# Design review: a minibinder against CymD

The starting design is an 87-residue minibinder that lies across CymD, the ATP-binding protein of a bacterial sugar ABC transporter.

Starting design: EYTEEEKKEAFKKMKKSIRKILSPYFIPLLESDNYMTLAAIFEKPKLIKIGGVEILAKEVILDITNQVKFVDGKPYVKALIILVNPN

Target: MAAVILRKVEKIYDNGFKAVHGIDLDINDGEFMVFVGPSGCAKSTTLHMIAGLEDVSGGEIYISDRLVNTLPPKDRSIAMVFQNYALYPHKTVFDNMAFGLKMQKRPKEEIKKIVEEVAEKLEISDLLYRKPKEMSGGQRQRVAVGRAIVRKPDVFLFDEPLSNLDAKLRVSMRVKIAQLHQSLKDEGHPATMIYVTHDQIEALTLGDRICVLNQGRIMQVDTPVNLYNHPANRFVAGFIGSPSMNLIDAVVREEDGKLYIDIAKIFGCTYLRINNQYSKRI

Folding the sequences together gives this model.
């Protein structure tokens, strides 16, 4: 069952520029979908149309089987984590996280319980009474994620959430986002996530599937393994990979409690050693 | 010839073995019926030997997918290995 459905979704700006060319996409319930592509590919525009922050020029968007084209963001059962986190600077962490629940007029004791439980999960319990300026970028990011979680949306939308963090912090936060998604699944509340990034490492490690966009068109939607091994076109084949990555096609087998990784050497095969065992495959 | 049920069971067993054998150095990031992603993230970059080539990596990622082949009765699972350089 698809939690988010795009049907012939199109975006044309007032200056006549067609940013999105009638795309079709199904994002499954509990799926972590990543949008990637070069600058100007429309990955953020597409995310913003799903959120209701940009109007569609054509086509339909469904969230949880409801047509949402005319619904404001507040009515779409979504929560968005912005690149700049959009925390209220004058409010404590607790008050930032509690804001939406207070607007729902929830009992004060219930709000406290929910916020404290989420804060423990995100390792920010000791920060609850600090203000955003007293915290690191990674701590602020976890607060923004916590604010989204407490609202229990149907869909989480991440708009380049790690782009403003230094390299070490980006790695740490990427792991925490992945663990959050898995934790929600393990608790019986799988969350559908749509994540926009220009970083291919984020895409290849976070995505159940990756949607590769170029010039407002979907070039391929597939798993990381299939995008690398079975690119649908020359654009995808040339897009996957970066100077900081070494991508290696392999097969894995297990024997007597040891893993063996066979690396195909058709175009530059390499050996990977685990427990001082390896094999070469041509 | 192996059935789809046999392939599914072999994949399930392989995911379990990989997680067990690679713990605690690899952290599971994503798991579903058809996929698993694990990552080893190093405090200091490590030199990883692959096929007679040494690659300096700060992170090693293992992506596996439910594409199972049997060779001499033993299951092999399709994978992608990503070595992330420190810069």
């Amino acid at each position: 069952m698809a939690a988010v459905i795009l049907r012939k979704v199109e975006k044309i700006y007032d200056n006549g520029f067609k940013a999105v060319h009638g795309i079709d996409l199904d994002i499954n319930d509990g799926e972590f979908m990543v949008f990637v592509g070069p600058s100007g590919c429309a990955k953020s525009t597409t995310l913003h149309m799903i959120a209701g922050l940009e109007d569609v020029s054509g086509g339909e968007i469904y969230i949880s089987d409801r047509l949402v084209n005319t619904l404001p963001p507040k009515d779409r059962s979504i929560a968005m984590v912005f690149q700049n986190y959009a925390l209220y600077p004058h409010k404590t962490v607790f008050d930032n996280m509690a804001f939406g629940l207070k607007m729902q007029k929830r009992p004060k004791e219930e709000i406290k319980k929910i916020v404290e439980e989420v804060a423990e999960k995100l390792e920010i319990s000791d920060l609850l009474y600090r203000k955003p300026k007293e915290m690191s970028g990674g701590q602020r990011q976890r607060v923004a994620v916590g604010r989204a979680i407490v609202r229990k949306p149907d869909v989480f939308l991440f708009d380049e959430p790690l782009s403003n963090l230094d390299a070490k912090l980006r790695v740490s936060m990427r792991v925490k986002i992945a663990q959050l998604h898995q934790s929600l699944k393990d608790e019986g509340h799988p969350a559908t996530m749509i994540y926009v990034t220009h970083d291919q490492i984020e895409a290849l490690t976070l995505g159940d599937r990756i949607c590769v966009l170029n010039q407002g068109r979907i070039m391929q939607v597939d798993t990381p393994v299939n995008l690398y091994n079975h690119p649908a076109n020359r654009f995808v084949a040339g897009f996957i990979g970066s100077p900081s990555m070494n991508l290696i096609d392999a097969v894995v087998r297990e024997e007597d409690g040891k893993l063996y990784i066979d690396i195909a050497k058709i175009f530059g095969c390499t050996y990977l050693r685990i427990n001082n065992q390896y094999s070469k495959r041509i | 010839e192996y059935t789809e049920e046999e392939k599914k069971e072999a994949f399930k067993k392989m995911k379990k073995s990989i997680r067990k054998i690679l713990s605690p150095y690899f952290i599971p990031l994503l798991e579903s019926d058809n996929y698993m992603t694990l990552a080893a993230i190093f405090e200091k970059p490590k030199l990883i030997k692959i096929g007679g080539v040494e690659i300096l990596a700060k992170e090693v990622i293992l992506d596996i997918t439910n594409q199972v082949k049997f060779v001499d009765g033993k299951p092999y699972v399709k994978a992608l290995i990503i070595l992330v350089n420190p810069n």

Binder strand 6 and the following loop pair, backbone to backbone, with target residues S244 to V252. Binder helix 1 rests on target V252 and L259, while strands 1, 2 and 4 reach the target helices bearing R174 and T205. All structures and binding effects here are computed, not measured, and may be mistaken.

Each mutant is built on, and compared with, the best design so far, called the incumbent. Substituted positions always belong to the binder.

## 1. Position 61

The substitution is I to Y at position 61, on strand 4, where isoleucine touches target T205. Carrying it, the design is probably a weaker binder than the incumbent, which stays.

Y61 hydrogen-bonds to target R174 and touches I201 and T205, but binder M14, L29 and T65 lose contacts. Fitting the ring may disturb packing elsewhere in this background.

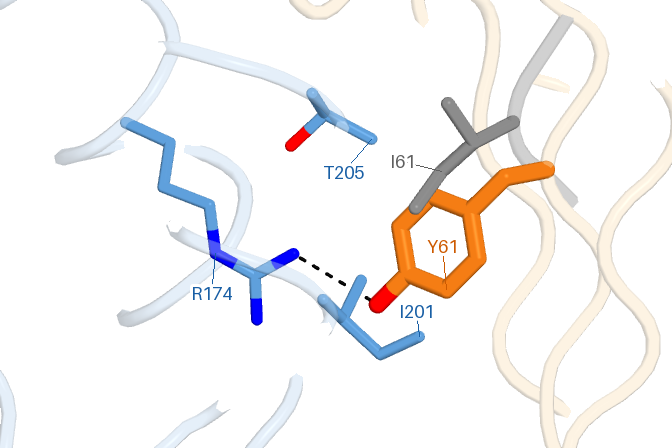
I to Y at position 61 near target R174, I201 and T205, with the old side chain gray, the new one orange and target residues blue. Dashes in these pictures mark polar contacts in a single prediction; the description keeps to bonds found in a majority of the models.

## 2. Position 30

On strand 1, L to Y at position 30 replaces a leucine lying against target D208. Following this substitution, the binder is predicted to bind more tightly, and it becomes the incumbent.

Y30 spreads over target F32, H181, G207 and D208 and hydrogen-bonds to D208, as does binder S32. This partly polar patch seems to suit a side chain that can both pack and hydrogen-bond.

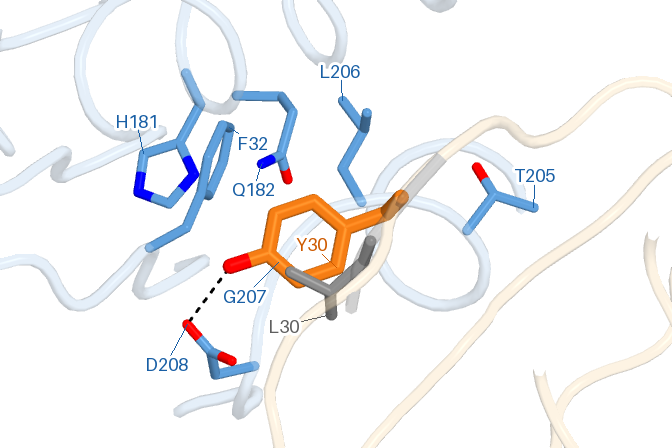
L to Y at position 30 among target F32, H181, G207 and D208.

## 3. Positions 14 and 29

This mutant pairs M to Y at position 14 with L to I at position 29. M14 touches target V252, R253 and E254, and L29 touches target V175 and T205. Predicted affinity is flagged sharply down, so neither is kept.

Y14 retains its neighbors and hydrogen-bonds to the target E254 backbone, while I29 loses target V175 and binder I21 leaves target G257. Lost nonpolar packing may be the cost, though the substitutions cannot be separated.

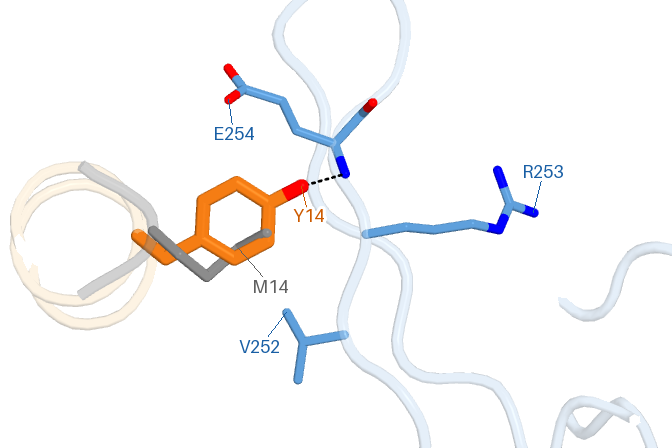
M to Y at position 14 beside target V252, R253 and E254.

## 4. Position 41

I to K at position 41 changes a strand 2 residue that rests on target V171. Carrying lysine, the design is probably a far weaker binder, and the incumbent stands.

The mutant cannot be placed reliably on the target. Plausibly, a charged group is a poor replacement against a nonpolar valine, especially with target R170 and R174 nearby.

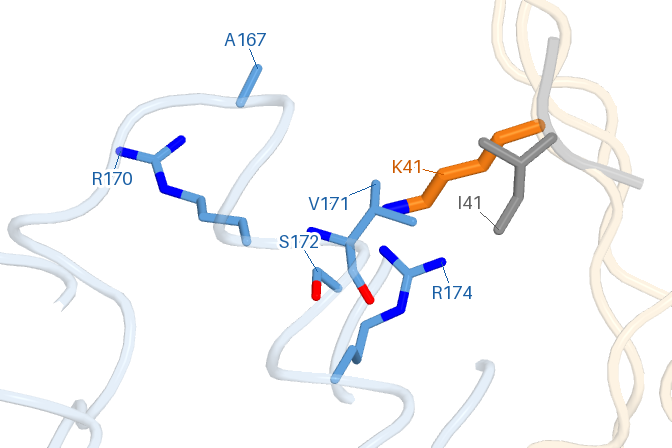
I to K at position 41, laid onto the incumbent's pose, with target R170, V171 and R174.

## 5. Positions 76, 77 and 79

Strand 6 takes Y to V at position 76, V to Y at position 77 and A to N at position 79. Y76 covers target V251 and R253, while V77 and A79 pair with the backbones of target V252 and A250. Following these substitutions, binding is expected to be much looser, and all are dropped.

No dependable bound arrangement emerges. The new side chains may obstruct strand pairing, but none can be singled out.

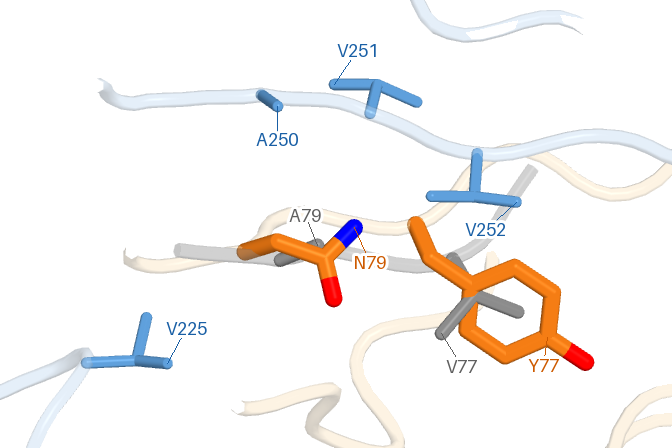
V to Y at position 77 and A to N at position 79, laid onto the incumbent's pose, with target A250, V251 and V252.

## 6. Position 78

K to I at position 78 replaces a strand 6 lysine that touches target V225 and forms a salt bridge with D249. The affinity prediction points down, and lysine stays.

I78 only grazes target V225, A250 and V251, so it likely gives up the charge pair for little packing in return.

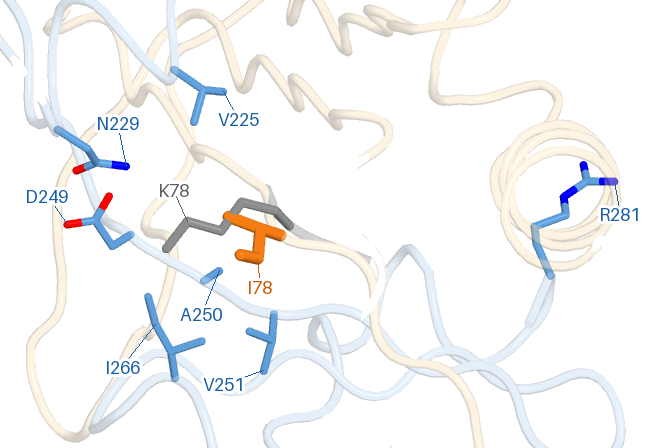
K to I at position 78 near target V225, D249, A250 and V251.

## 7. Positions 53 and 63

Strand 4 receives V to E at position 53 and D to R at position 63. V53 has no lasting target contact, and D63 just brushes target L204, P224 and V225. Carrying both, the design is probably a stronger binder, and it takes over as incumbent.

E53 remains unengaged. R63 hydrogen-bonds to the backbones of target G207 and D208 and lies on P224, although binder Y30 lets go of G207 and D208. Arginine's reach, and its charge near an aspartate, offer a plausible explanation, but a contribution from E53 is not excluded.

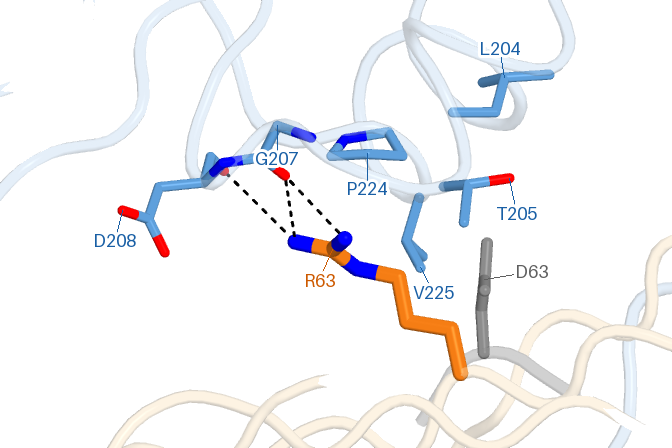
D to R at position 63 with target G207, D208 and P224.

## 8. Positions 32, 77 and 82

The substitutions are S to Y at position 32, V to R at position 77 and I to F at position 82. S32 skims target K185, V77 pairs with and touches target V252, and I82 sits against target L204, M245 and L247. Following these changes, the binder is predicted to hold far less tightly, and none is retained.

Its placement is too uncertain to assign contacts. Crowding or misplaced charge along strand 6 could be responsible.

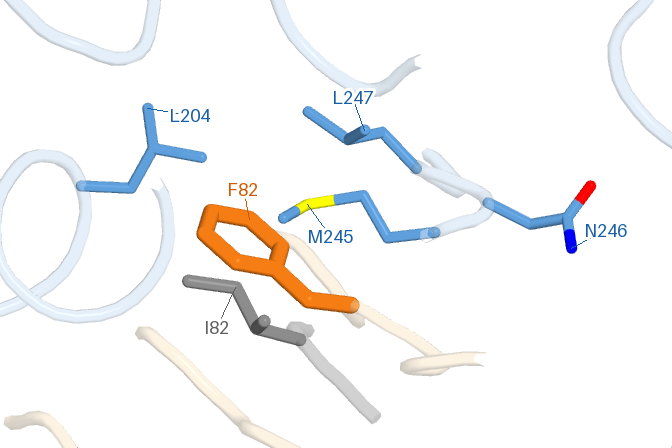
I to F at position 82 among target L204, M245, N246 and L247.

## 9. Position 63

R to N at position 63 replaces the arginine bonded to the backbones of target G207 and D208. Computed affinity is flagged down, so arginine remains.

N63 scarcely reaches target L204, P224 and V225, much like the original aspartate. Short side chains appear unable to span this gap, even without a negative charge.

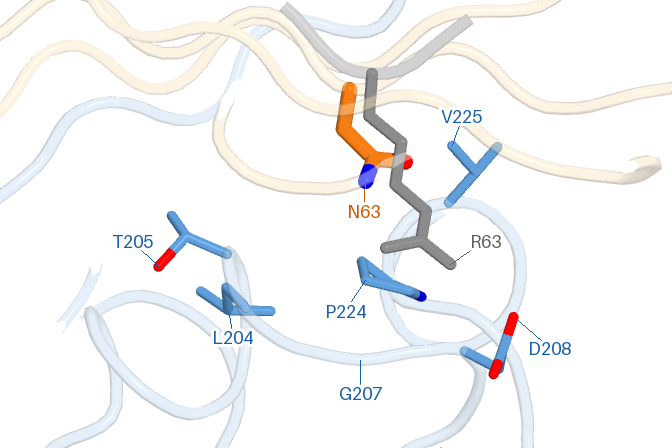
R to N at position 63 near target G207, D208, P224 and V225.

## 10. Position 83

L to I at position 83 alters a strand 6 residue that pairs with target N246 and leans on I248. Carrying isoleucine, the design is probably about as strong a binder as the incumbent, which is retained.

I83 preserves both interactions, suggesting that either aliphatic shape serves.

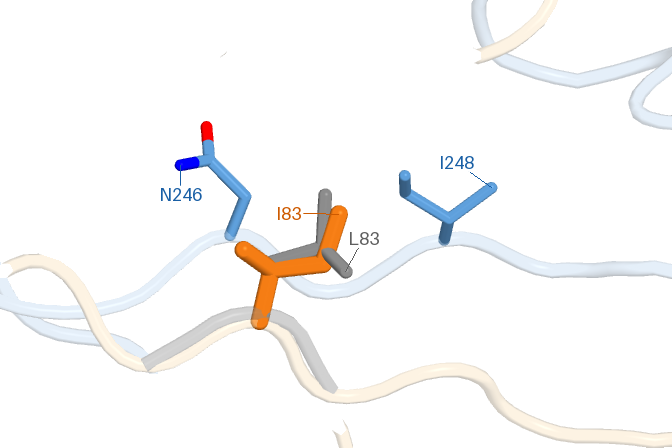
L to I at position 83 beside target N246 and I248.

## 11. Positions 30 and 63

Y to N at position 30 accompanies R to Y at position 63. Y30 now touches target H181, Q182 and K185, while R63 engages target G207, D208 and P224. Following both substitutions, the binder is expected to bind about as tightly as before, and the incumbent stays.

N30 hydrogen-bonds to the backbones of target T205 and L206, and Y63 lies against target P224 and V225. These contacts may offset those lost, though neither substitution is shown to be neutral alone.

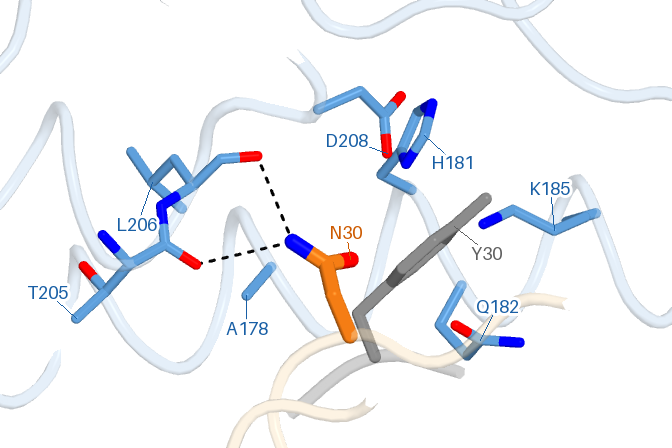
Y to N at position 30 with target H181, Q182, K185, T205 and L206.

## 12. Position 61

I to V at position 61 shortens the side chain touching target T205. The affinity prediction reads essentially flat, and isoleucine is kept.

V61 still meets that threonine, so isoleucine's extra carbon apparently adds little.

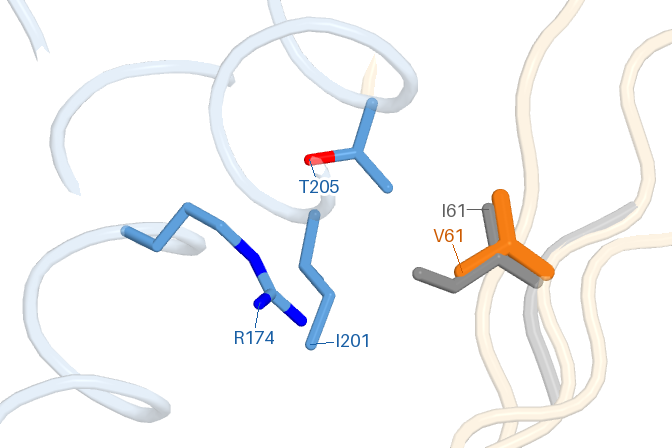
I to V at position 61 near target R174, I201 and T205.

## 13. Positions 17, 30 and 61

This mutant combines S to K at position 17, Y to Q at position 30 and I to Y at position 61. S17 touches target E254, Y30 touches target H181, Q182 and K185, and I61 touches target T205. Carrying all three, the design is probably a stronger binder, and it becomes the incumbent.

K17 forms a salt bridge with target E254. Q30 rests on target A178 and hydrogen-bonds to H181 and the G207 backbone, while Y61 again bonds to target R174. Since Y61 alone lowers predicted binding in mutant 1, its companions may either accommodate it or outweigh its cost.

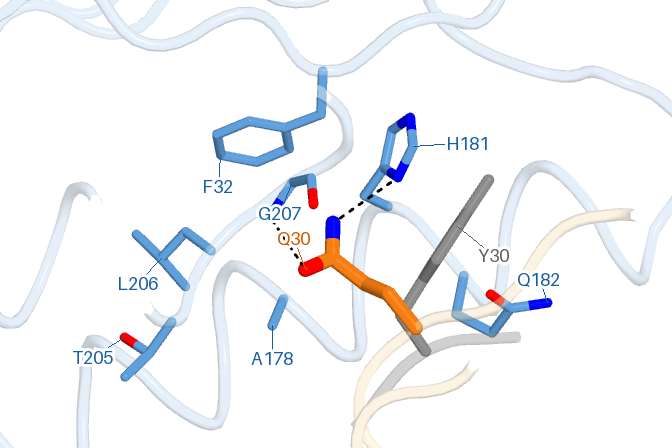
Y to Q at position 30 among target A178, H181 and G207.

## 14. Position 61

Y to K at position 61 exchanges the tyrosine that bonds to target R174 and touches T205. Following this substitution, modelled binding is far weaker, and tyrosine stays.

There is no trustworthy pose to inspect, but repulsion between lysine and target R174 is a reasonable inference.

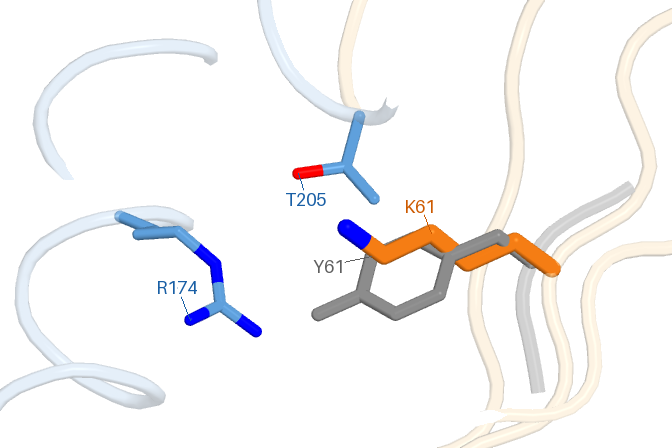
Y to K at position 61 beside target R174 and T205.

## 15. Positions 76, 81 and 83

The substitutions are Y to L at position 76, I to V at position 81 and L to F at position 83. Y76 covers target V251, R253 and I266, I81 touches target A250, and L83 touches target I248. Predicted affinity is flagged down, leaving the incumbent in place.

Backbone pairing survives and F83 still meets target I248, but L76 keeps only target V251, and V81 loses target A250. Thinner packing by the two smaller side chains may explain the decline, although neither is tested alone.

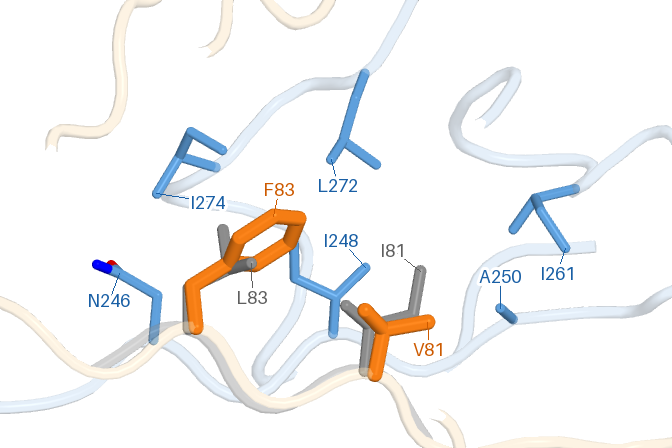
I to V at position 81 and L to F at position 83 with target N246, I248 and A250.

## 16. Positions 35, 59 and 76

Y to A at position 35 joins E to R at position 59 and Y to V at position 76. Y35 engages target G207 and D208, E59 forms a salt bridge with target R174, and Y76 covers target V251, R253 and I266. Carrying these, the design is probably a much weaker binder, and it is set aside.

A35 loses steady contact, R59 brings positive charge close to target R174, and V76 reaches only target V251. Repulsion and lost packing could both contribute.

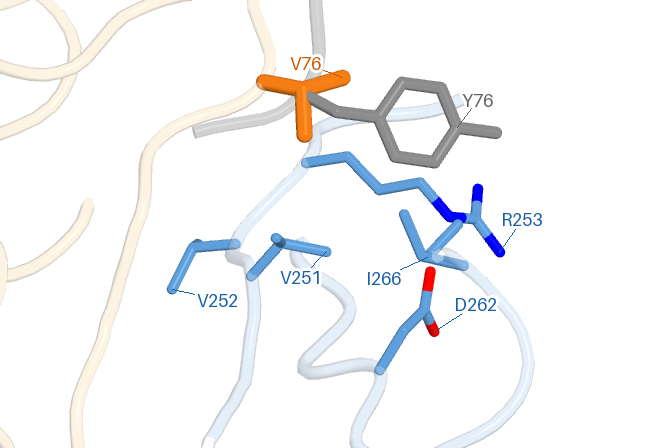
Y to V at position 76 near target V251, R253 and I266.

## 17. Position 80

L to Y at position 80 replaces a strand 6 leucine nestled against target P224, V225 and Y228. Following this substitution, the binder is predicted to bind far less tightly, and leucine stays.

Y80 instead touches target V225 and L247, while binder Y35 and R63 lose hydrogen bonds to target G207 and D208, respectively. The larger ring seems to fit poorly and unsettle that network.

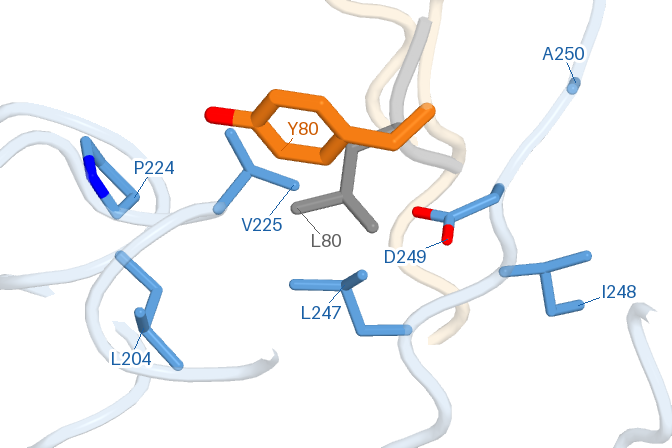
L to Y at position 80 among target P224, V225 and L247.

## The final design and what CymD wants

The overall best is mutant 13, predicted to bind far more strongly than the start, with a confidently modelled interface. It carries S to K at position 17, L to Q at position 30, V to E at position 53, I to Y at position 61 and D to R at position 63.

Final design: EYTEEEKKEAFKKMKKKIRKILSPYFIPLQESDNYMTLAAIFEKPKLIKIGGEEILAKEVYLRITNQVKFVDGKPYVKALIILVNPN

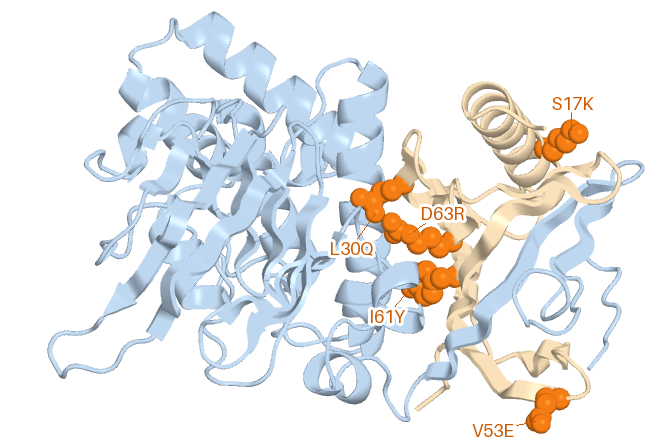
The final complex, with the target pale blue, the binder pale orange and side chains that differ from the start as orange spheres.

The predictions favor an intact binder strand paired along target S244 to V252. Its best-supported side chains are L80, against a nonpolar patch, and K78, opposite target D249. Position 83 accepts leucine or isoleucine. Support for keeping Y76, V77, A79, I81 and I82 comes only from combined substitutions.

Around the target's G207 and D208 loop, the predictions favor a hydrogen-bonding side chain at binder position 30 and one with reach, such as arginine, at 63. Combined mutants also point toward Y35 at this loop and toward complementary charges, with K17 facing target E254 and E59 facing target R174. Position 61 suits isoleucine or valine, with tyrosine favored only alongside K17 and Q30.

The predictions argue against positive charge near target V171 and R174, short side chains at binder position 63, tyrosine at 80 and loss of the salt bridge at 78.